Student: The target is the NfeD-like C-terminal domain-containing protein, and the binder is an antibody Fv, numbered straight along each chain.

Target: MVDLESSVKQKGKYVTQIIHFVGGEKRTFNGVLTESIKQGQFTKFECKNGAMIMINDKNVLCIEIFKENK

Starting heavy and light chains: VH: EVQLVESGGGVVQPGGSLRLSCAASGFTISDYNMHWVRQAPGKGLEWVSVIRWSGGSTYYADSVKGRFSISRDDSKNSLYLQMNSLRTEDTALYYCAKQLLYIFNGPYETETTELVWGQGTTVTVSS VL: QSVLTQPPSASGTPGQRVTISCSGSSSNSDDSLINWYQQLPGTAPKLLIYSNSNRPSGVPDRFSGSKSGTSASLAISGLQSEDEADYYCAAYDSNAALVFGGGTKLTVL

Modelled complex:
């Protein structure tokens, strides 16, 4: 029953995403609007600051998703 | 080549209606948040409305809320602004615009898509 | 709706450095991304700076942007006569509304 988009929405309106890239570096995106997250060849989402973000998934090892603490 | 071409402007009486169109080429409009922005003669830029790519949610400036309606037709790759109950203060040059997209091919921002503006279409509301 | 405040005018002579400020409305975070647009007379606005400090391809490096807290700044070094234009700061809010500053008319003396 786990739908990734539904599972993310259960964490609240906003989540923090930590994206781990090929090469071992990571990038943290705070305030990610959960209803905006779309995955495919690219991961697209919008943030609380209004930014539209697109991540090339070919360079992504994994994505960690956390409830927004502050 | 990425282009936005606005049309549908004209002269109208207060209380009248106009529908603006914006034809996009070189990109798919449903992949972006799309905006209308206006500029009254001799004044600054004023945001009017947005339609979001994800789910098609719409938002409006307070000055136009309830009177204007933004929409898109994905099959025609076109954006629209239906303007009702027009007032003299709606007189402006109206631009459509594609929102910036910040692209990450690794942990650092590598590109952004350029914000693209049309050339605008003029709306004049006068009695 | 957020408000971005700019001085209505600025001026300088060729070769000078001029700074245009952009003060944001209060925000619960420093995450706002300020973009800067140049509008030459009779033309559509063009992107000058994005994400507070990045220059798009083709924008001369004498244009620079910075941000500290809710305050952003556009600096133009080596001022040239063709820099005479209106300059707008802008930011998207959480509803993707594109909030513009009131604009700054730069005069090159």
């Amino acid at each position: 029953m786990v739908d990734l988009e539904s599972s993310v929405k259960q964490k609240g309106k906003y989540v923090t995403q930590i994206i781990h890239f090929v090469g071992g570096e990571k990038r943290t995106f705070n305030g990610v609007l959960t209803e905006s997250i779309k995955q495919g060849q690219f991961t697209k989402f919008e943030c609380k600051n209004g930014a539209m973000i697109m991540i090339n998934d070919k360079n992504v090892l994994c994505i960690e998703i956390f409830k927004e603490n502050k | 080549e990425v282009q936005l071409v606005e049309s549908g402007g004209g002269v109208v009486q207060p209380g009248g209606s106009l529908r603006l169109s914006c034809a996009a080429s070189g990109f798919t409009i449903s992949d972006y948040n799309m905006h209308w922005v206006r500029q009254a003669p001799g004044k600054g830029l004023e945001w009017v409305s947005v339609i979001r790519w994800s789910g098609g949610s719409t938002y409006y400036a307070d000055s136009v809320k309830g009177r204007f309606s933004i929409s898109r037709d994905d099959s025609k790759n076109s954006l629209y602004l239906q303007m009702n109950s027009l007032r003299t203060e709606d007189t402006a040059l109206y631009y459509c615009a594609k929102q910036l997209l910040y692209i990450f091919n690794g942990p650092y921002e590598t590109e952004t898509t350029e914000l693209v503006w049309g050339q605008g279409t003029t709306v004049t509301v006068s009695s | 709706q957020s408000v971005l405040t700019q001085p209505p005018s600025a001026s300088g002579t060729p070769g000078q450095r001029v700074t245009i400020s952009c003060s944001g409305s209060s925000s619960n975070s420093d995450d706002s991304l300020i973009n800067w647009y140049q509008q030459l007379p009779g033309t559509a606005p063009k992107l000058l700076i994005y994400s507070n400090s990045n220059r798009p391809s083709g924008v001369p490096d004498r244009f620079s942007g910075s941000k500290s807290g809710t305050s952003a700044s556009l600096a133009i070094s080596g001022l040239q006569s063709e820099d005479e234009a209106d300059y707008y700061c802008a930011a998207y809010d959480s509803n993707a509304a594109l909030v513009f500053g009131g604009g700054t008319k730069l005069t090159v003396l």

Tutor: The structures and binding effects here, however plausible, are all computed, not measured.

Student: Round one joins heavy L100V + heavy Y102F, both in CDR-H3. L100 only grazes target M52. Y102 packs against target A51 and I53, and its backbone pairs with the backbones of M52 and M54. Is the pair affinity-enhancing, affinity-reducing or affinity-neutral?

Tutor: Affinity-neutral, by prediction, so the start remains the current lead. V100 still only grazes M52, and F102 keeps every contact Y102 had. The lost hydroxyl had no recorded bond to the target, which probably explains why little changes.

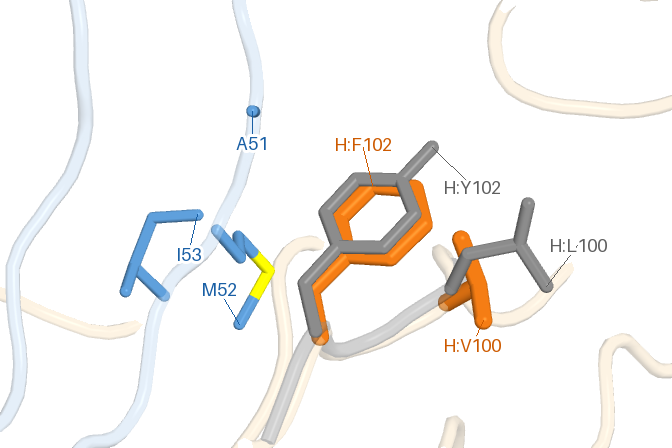
Heavy L100V and Y102F near target A51, M52 and I53, with old side chains gray, new ones orange and the target blue. Only one of the repeated predictions is pictured each time, with dashes for its possible hydrogen bonds; the discussion ignores those that don't recur across predictions.

Student: Next, heavy W53Y in CDR-H2 + heavy F104Y in CDR-H3. W53 packs on target K38, K44 and M52 and hydrogen-bonds to E46. F104 packs on F29, I53 and I55, with backbone pairing to M54 and N56. Is this variant predicted to be the better binder?

Tutor: Yes, predicted better, and both edits carry forward in the current lead. The Y53 side chain now hydrogen-bonds to the backbone of target S36 and packs on S36, K38, K44, E46 and M52. Y104 keeps its old contacts and adds R27. Tyrosine is both aromatic and polar, which likely suits this mix of greasy and charged residues, though the round can't divide the credit.

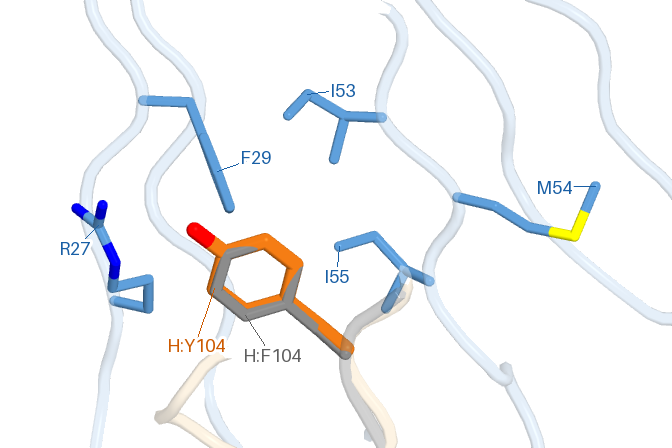
Heavy F104Y beside target R27, F29, I53, M54 and I55.

Student: Now heavy L100N + light D31Y. L100 still just grazes M52, while light D31, in CDR-L1, makes a backbone hydrogen bond to target N49. Is this something I'd regret ordering, binding-wise?

Tutor: Not really; predicted binding is about unchanged, and the current lead stays. N100 does no more than L100 did. Y31 keeps the backbone bond and also packs on N49. Elsewhere, heavy S54 gains a hydrogen bond to the backbone of S36 while heavy L101 loses I53, so small gains and losses may cancel.

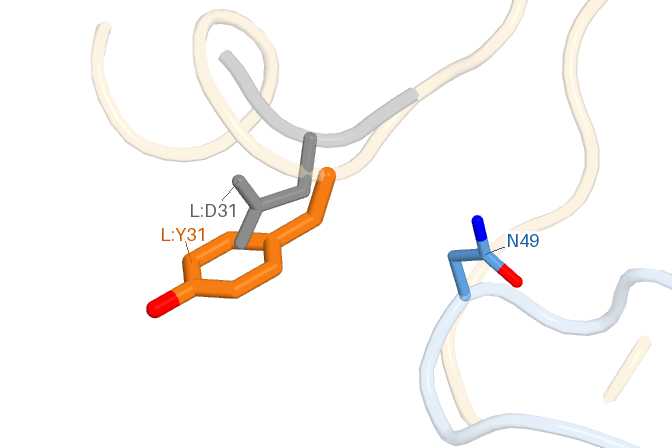
Light D31Y beside target N49.

Student: Heavy Y53L + light D31E. Y53 has that broad set of contacts from S36 to M52, plus its bond to the S36 backbone. Light D31 has its backbone bond to N49. How does the pair look for binding?

Tutor: Poor; binding is predicted to weaken, and neither edit is kept. L53 only brushes E46 and M52, while light E31 keeps the bond to N49. Heavy S54 picks up a hydrogen bond to E46, but heavy D31 loses its backbone bond to K44. Leucine has neither a ring nor a polar group, so the change at 53 is the likelier cause, though not an isolated one.

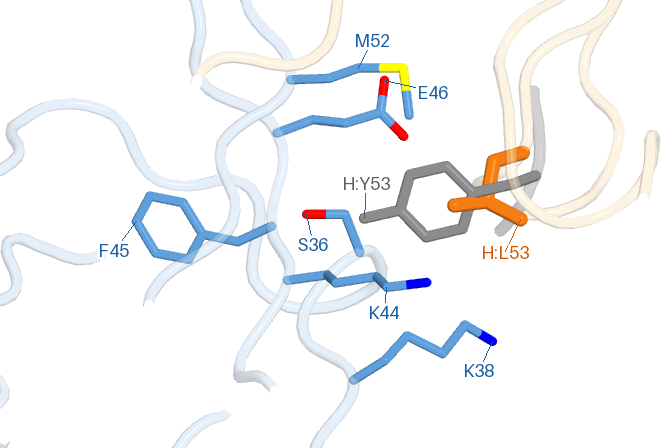
Heavy Y53L near target S36, K38, K44, F45, E46 and M52.

Student: The same heavy position again: Y53K + Y102N. Y53 still has its broad contacts, and Y102 packs on A51 and I53 over its backbone pairing. Tighter or looser binding?

Tutor: Looser, by prediction, so the current lead stands. K53 keeps only M52. N102 holds its backbone pairing, adds a side-chain hydrogen bond to the M52 backbone and still packs on I53, but loses A51. Heavy D31 and Y32 also lose contacts, to K44 and M52. A positive lysine near target K38 and K44 is probably unwelcome, though N102 may share the blame.

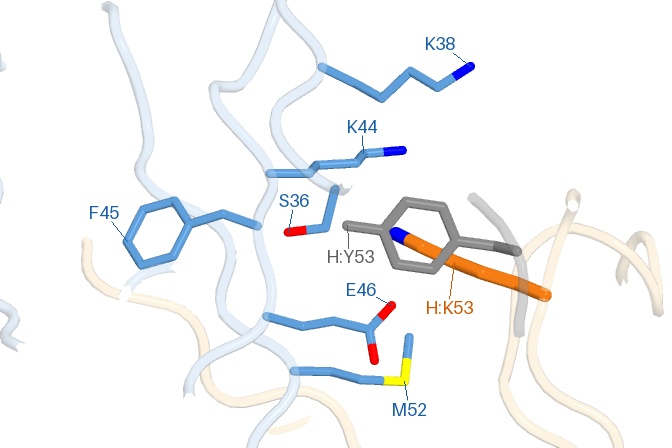
Heavy Y53K near target S36, K38, K44, F45, E46 and M52.

Student: Heavy S54G in CDR-H2 + heavy P107V in CDR-H3. S54 packs on target S36; P107 packs on F21 and E25. Does this damage binding to the target?

Tutor: It does; binding is predicted to suffer badly, and both edits are dropped. G54 barely reaches K38, V107 has no steady contact, and heavy Y32 lets go of M52. Glycine has no side chain to pack with, and the contacts at F21 and E25 vanish too. Which loss matters more can't be told from this round.

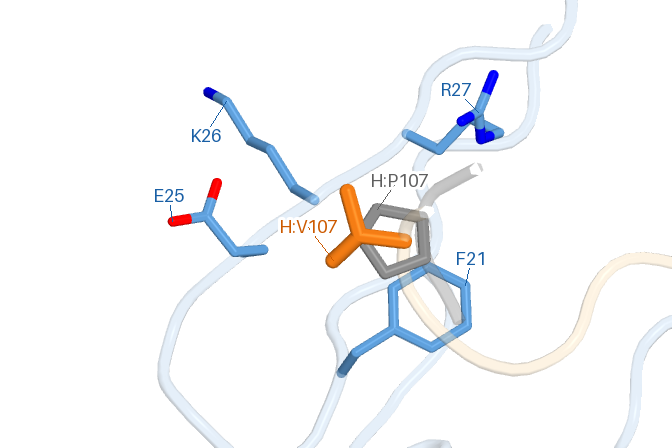
Heavy P107V near target F21, E25, K26 and R27.

Student: Two light-chain edits: D31H in CDR-L1 + D93Q in CDR-L3. D31 makes its backbone bond to N49, and D93 only skims K48, N49 and G50. Enhancing, reducing or neutral?

Tutor: Predicted affinity-neutral; the current lead is unchanged. H31 has no steady contact, and Q93 just skims K48. The contacts given up were few, so this edge of the interface probably contributes little.

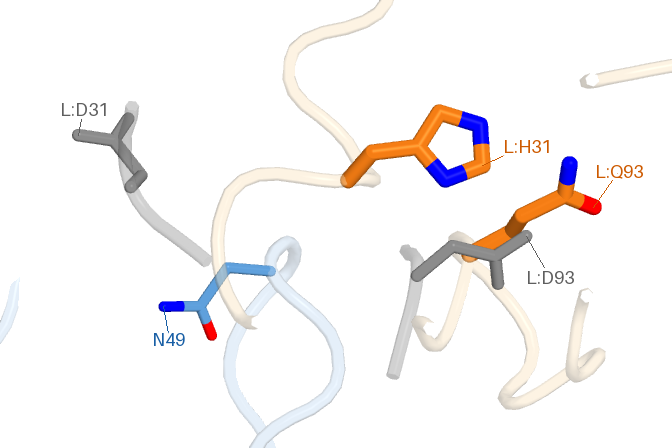
Light D31H and D93Q near target N49.

Student: Heavy S54H + heavy L101M. S54 packs on S36, and L101, in CDR-H3, packs on K44, M52, I53 and M54. Is this predicted to be the better binder?

Tutor: No, predicted comparable, so the current lead holds. H54 packs on E35 and S36 and hydrogen-bonds to E46. M101 keeps all but I53. Heavy D31 gains a salt bridge with K44, while Y53 loses its packing on E46. Methionine is greasy like leucine, which may be why the swap is tolerated.

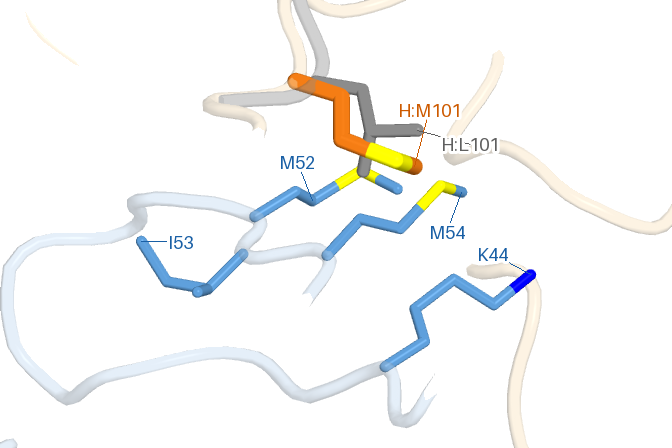
Heavy L101M near target K44, M52, I53 and M54.

Student: Heavy L101W + heavy Y102E. L101 packs on those same four residues; Y102 packs on A51 and I53 and pairs through its backbone with M52 and M54. Would I regret ordering it?

Tutor: No; binding is predicted to improve, and both edits join the current lead. W101 touches the same four residues, and E102 keeps the backbone pairing and I53 but gives up A51. Heavy I103 gains F42, heavy P107 gains a backbone bond to R27, and light L33 pairs with the N49 backbone. In exchange, heavy D31, heavy Y32 and light D31 each lose a contact. Tryptophan's larger greasy surface may help, but the two edits aren't separated.

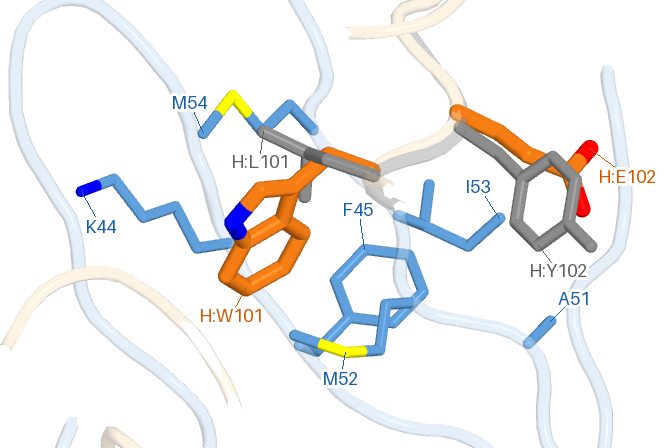
Heavy L101W and Y102E near target K44, F45, A51, M52, I53 and M54.

Student: Light S32R in CDR-L1 + light S94P in CDR-L3. S32 scarcely meets N49, and S94 packs on K48. How does that look for binding?

Tutor: Unremarkable, with predicted binding about unchanged; the current lead stays. R32 still scarcely meets N49, and P94 still packs on K48. Heavy R52 loses its packing on E46. With the edited residues' own contacts the same, a flat result is no surprise.

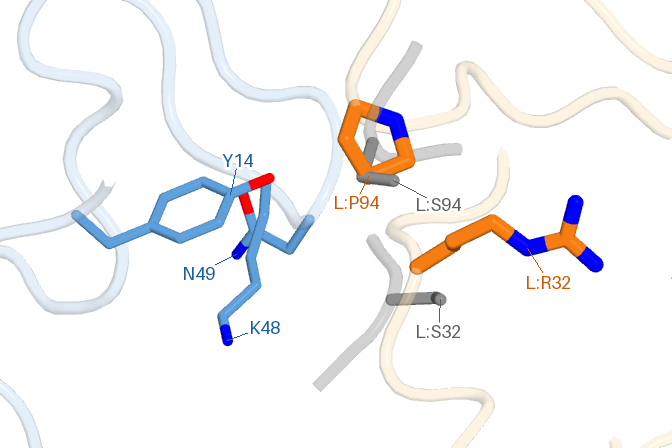
Light S32R and S94P near target Y14, K48 and N49.

Student: Light Y92K + light D93N, both in CDR-L3. Y92 lightly touches N49 and G50, and D93 lightly touches K48. Tighter or looser?

Tutor: Neither, really, by prediction, so nothing carries forward. K92 forms a salt bridge with target E46 and packs on G50 and M52, N93 has no steady contact, and heavy N33 loses M52. Opposite charges do meet at E46, yet the contacts don't fully explain why that brings no gain.

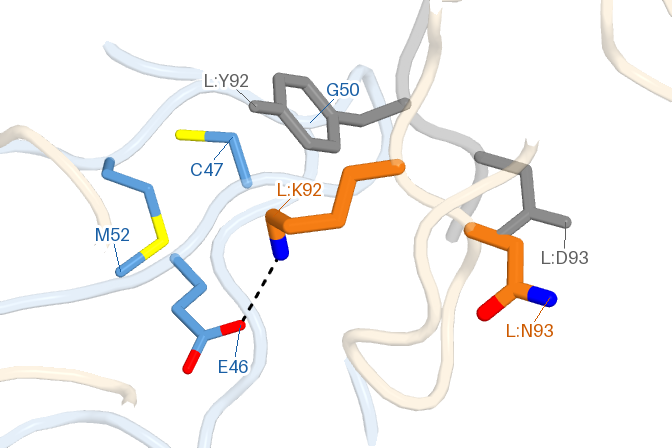
Light Y92K and D93N near target E46, C47, G50 and M52.

Student: Heavy Y104R + light S32D. Y104 packs on R27, F29, I53 and I55 and pairs through its backbone with M54 and N56. S32 scarcely meets N49. Does this damage binding?

Tutor: It does, and severely, by prediction; the current lead is kept. R104 sits close to target R27, packs only on I55 and loses the N56 pairing. D32 does no more than S32 did. Heavy I103, heavy N105 and light L33 lose contacts as well. Two positive charges side by side, with the ring gone, are the likely problem.

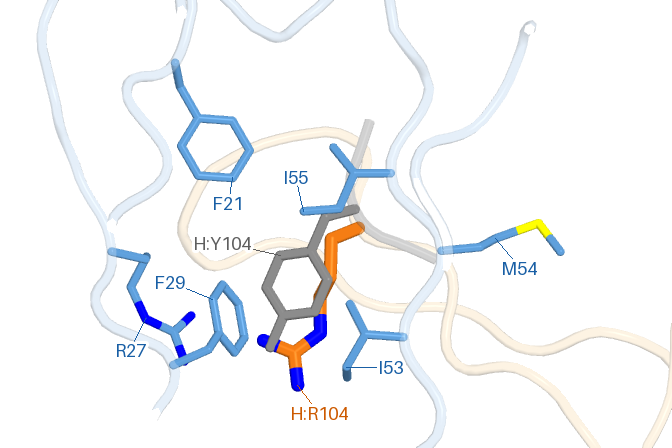
Heavy Y104R near target F21, R27, F29, I53, M54 and I55.

Student: Heavy Q99H in CDR-H3 + light S94T. Q99 packs on M52, and S94 on K48. Enhancing, reducing or neutral?

Tutor: Affinity-neutral, as predicted, with the current lead unchanged. H99 packs on M52 just as Q99 did, and T94 loses its steady contact. K48 again looks like a minor partner.

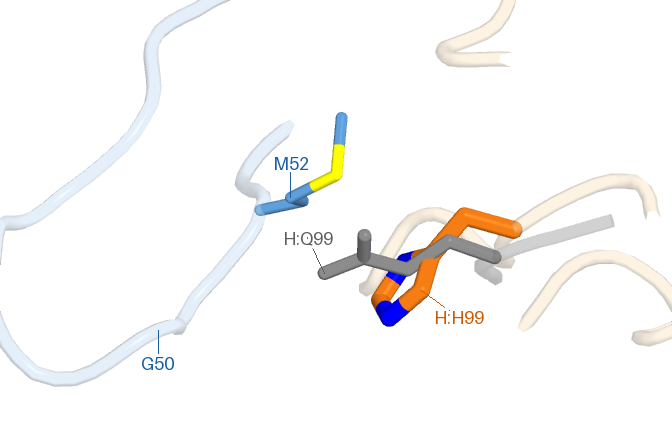
Heavy Q99H near target G50 and M52.

Student: Heavy E102F + heavy Y104E. E102 packs on I53 over its backbone pairing, and Y104 has its four packing partners and its own pairing. Is this the better binder?

Tutor: No, predicted far worse, and both edits are dropped. F102 regains A51. E104 forms a salt bridge with R27 and keeps its backbone pairing, but packs only on F29 and I55. Heavy P107 loses F21, E25 and its bond to R27, though heavy G106 gains a backbone bond there. Charge pairing with R27 apparently doesn't replace an aromatic ring among greasy neighbors.

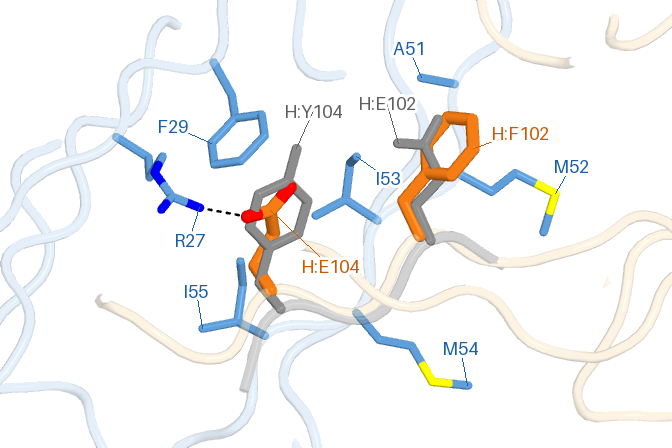
Heavy E102F and Y104E near target R27, F29, A51, M52, I53, M54 and I55.

Student: Heavy Q99Y + heavy L115D, both in CDR-H3. Q99 packs on M52, and L115 has no steady contact. Would I regret this one?

Tutor: No; binding is predicted to improve, and both edits enter the current lead. Y99 still packs on M52, and D115 still touches nothing steadily. Heavy P107 gains R27, while heavy R52 loses its packing on E46 and Y108 its hydrogen bond to E25. Those contacts don't really explain the gain. Tyrosine's larger ring beside M52 may help, but that is a guess.

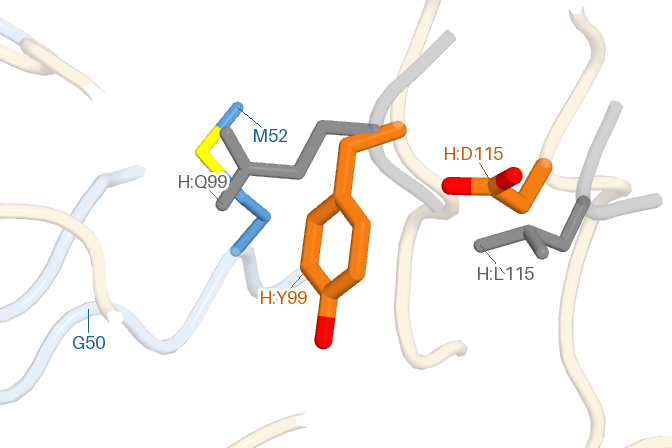
Heavy Q99Y and L115D, with target G50 and M52 drawn.

Student: So where does the design end up?

Tutor: That last lead is the overall best, predicted to bind far better than the start. It carries heavy W53Y + F104Y + L101W + Y102E + Q99Y + L115D, with the light chain unchanged.

Final heavy and light chains: VH: EVQLVESGGGVVQPGGSLRLSCAASGFTISDYNMHWVRQAPGKGLEWVSVIRYSGGSTYYADSVKGRFSISRDDSKNSLYLQMNSLRTEDTALYYCAKYLWEIYNGPYETETTEDVWGQGTTVTVSS VL: QSVLTQPPSASGTPGQRVTISCSGSSSNSDDSLINWYQQLPGTAPKLLIYSNSNRPSGVPDRFSGSKSGTSASLAISGLQSEDEADYYCAAYDSNAALVFGGGTKLTVL

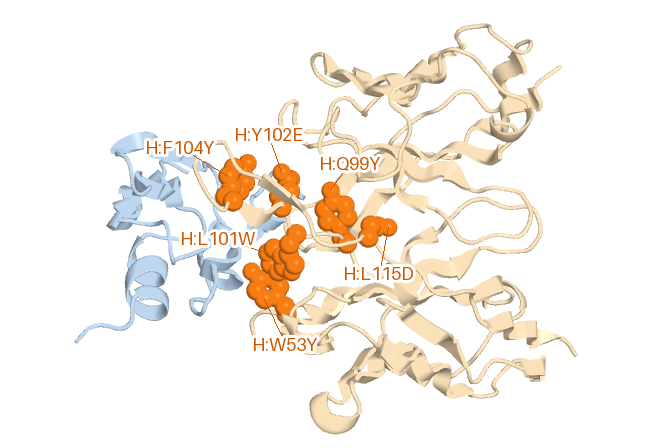
The whole final complex, target pale blue and binder pale orange, with the side chains that differ from the start as orange spheres.

Student: What does this target want from a binder?

Tutor: The predictions favor a heavy chain that does most of the work, with CDR-H3 lying along the target's strand from M52 to N56.

At heavy 104 they favor tyrosine, an aromatic that fits among F29, I53 and I55 and tolerates R27. Both rounds that put a charge there, positive or negative, fare far worse. At heavy 53 they favor tyrosine again, for S36, K38, K44, E46 and M52; the leucine and lysine rounds both lose.

Heavy 101 wants a large greasy side chain. Tryptophan arrives in a winning round, and methionine is tolerated in place of leucine. Heavy 102 seems to matter mostly for its backbone, since quite different side chains keep that pairing. Keeping P107 and a real side chain at 54 looks prudent, though those two were only lost together. Y99 is favored with less certainty, because L115D came with it.

The light chain looks more forgiving: several swaps at 31, 92, 93 and 94 leave predicted binding flat. What to avoid, above all, is trading the aromatics at heavy 53 and 104 for charge, even when a new salt bridge looks tempting.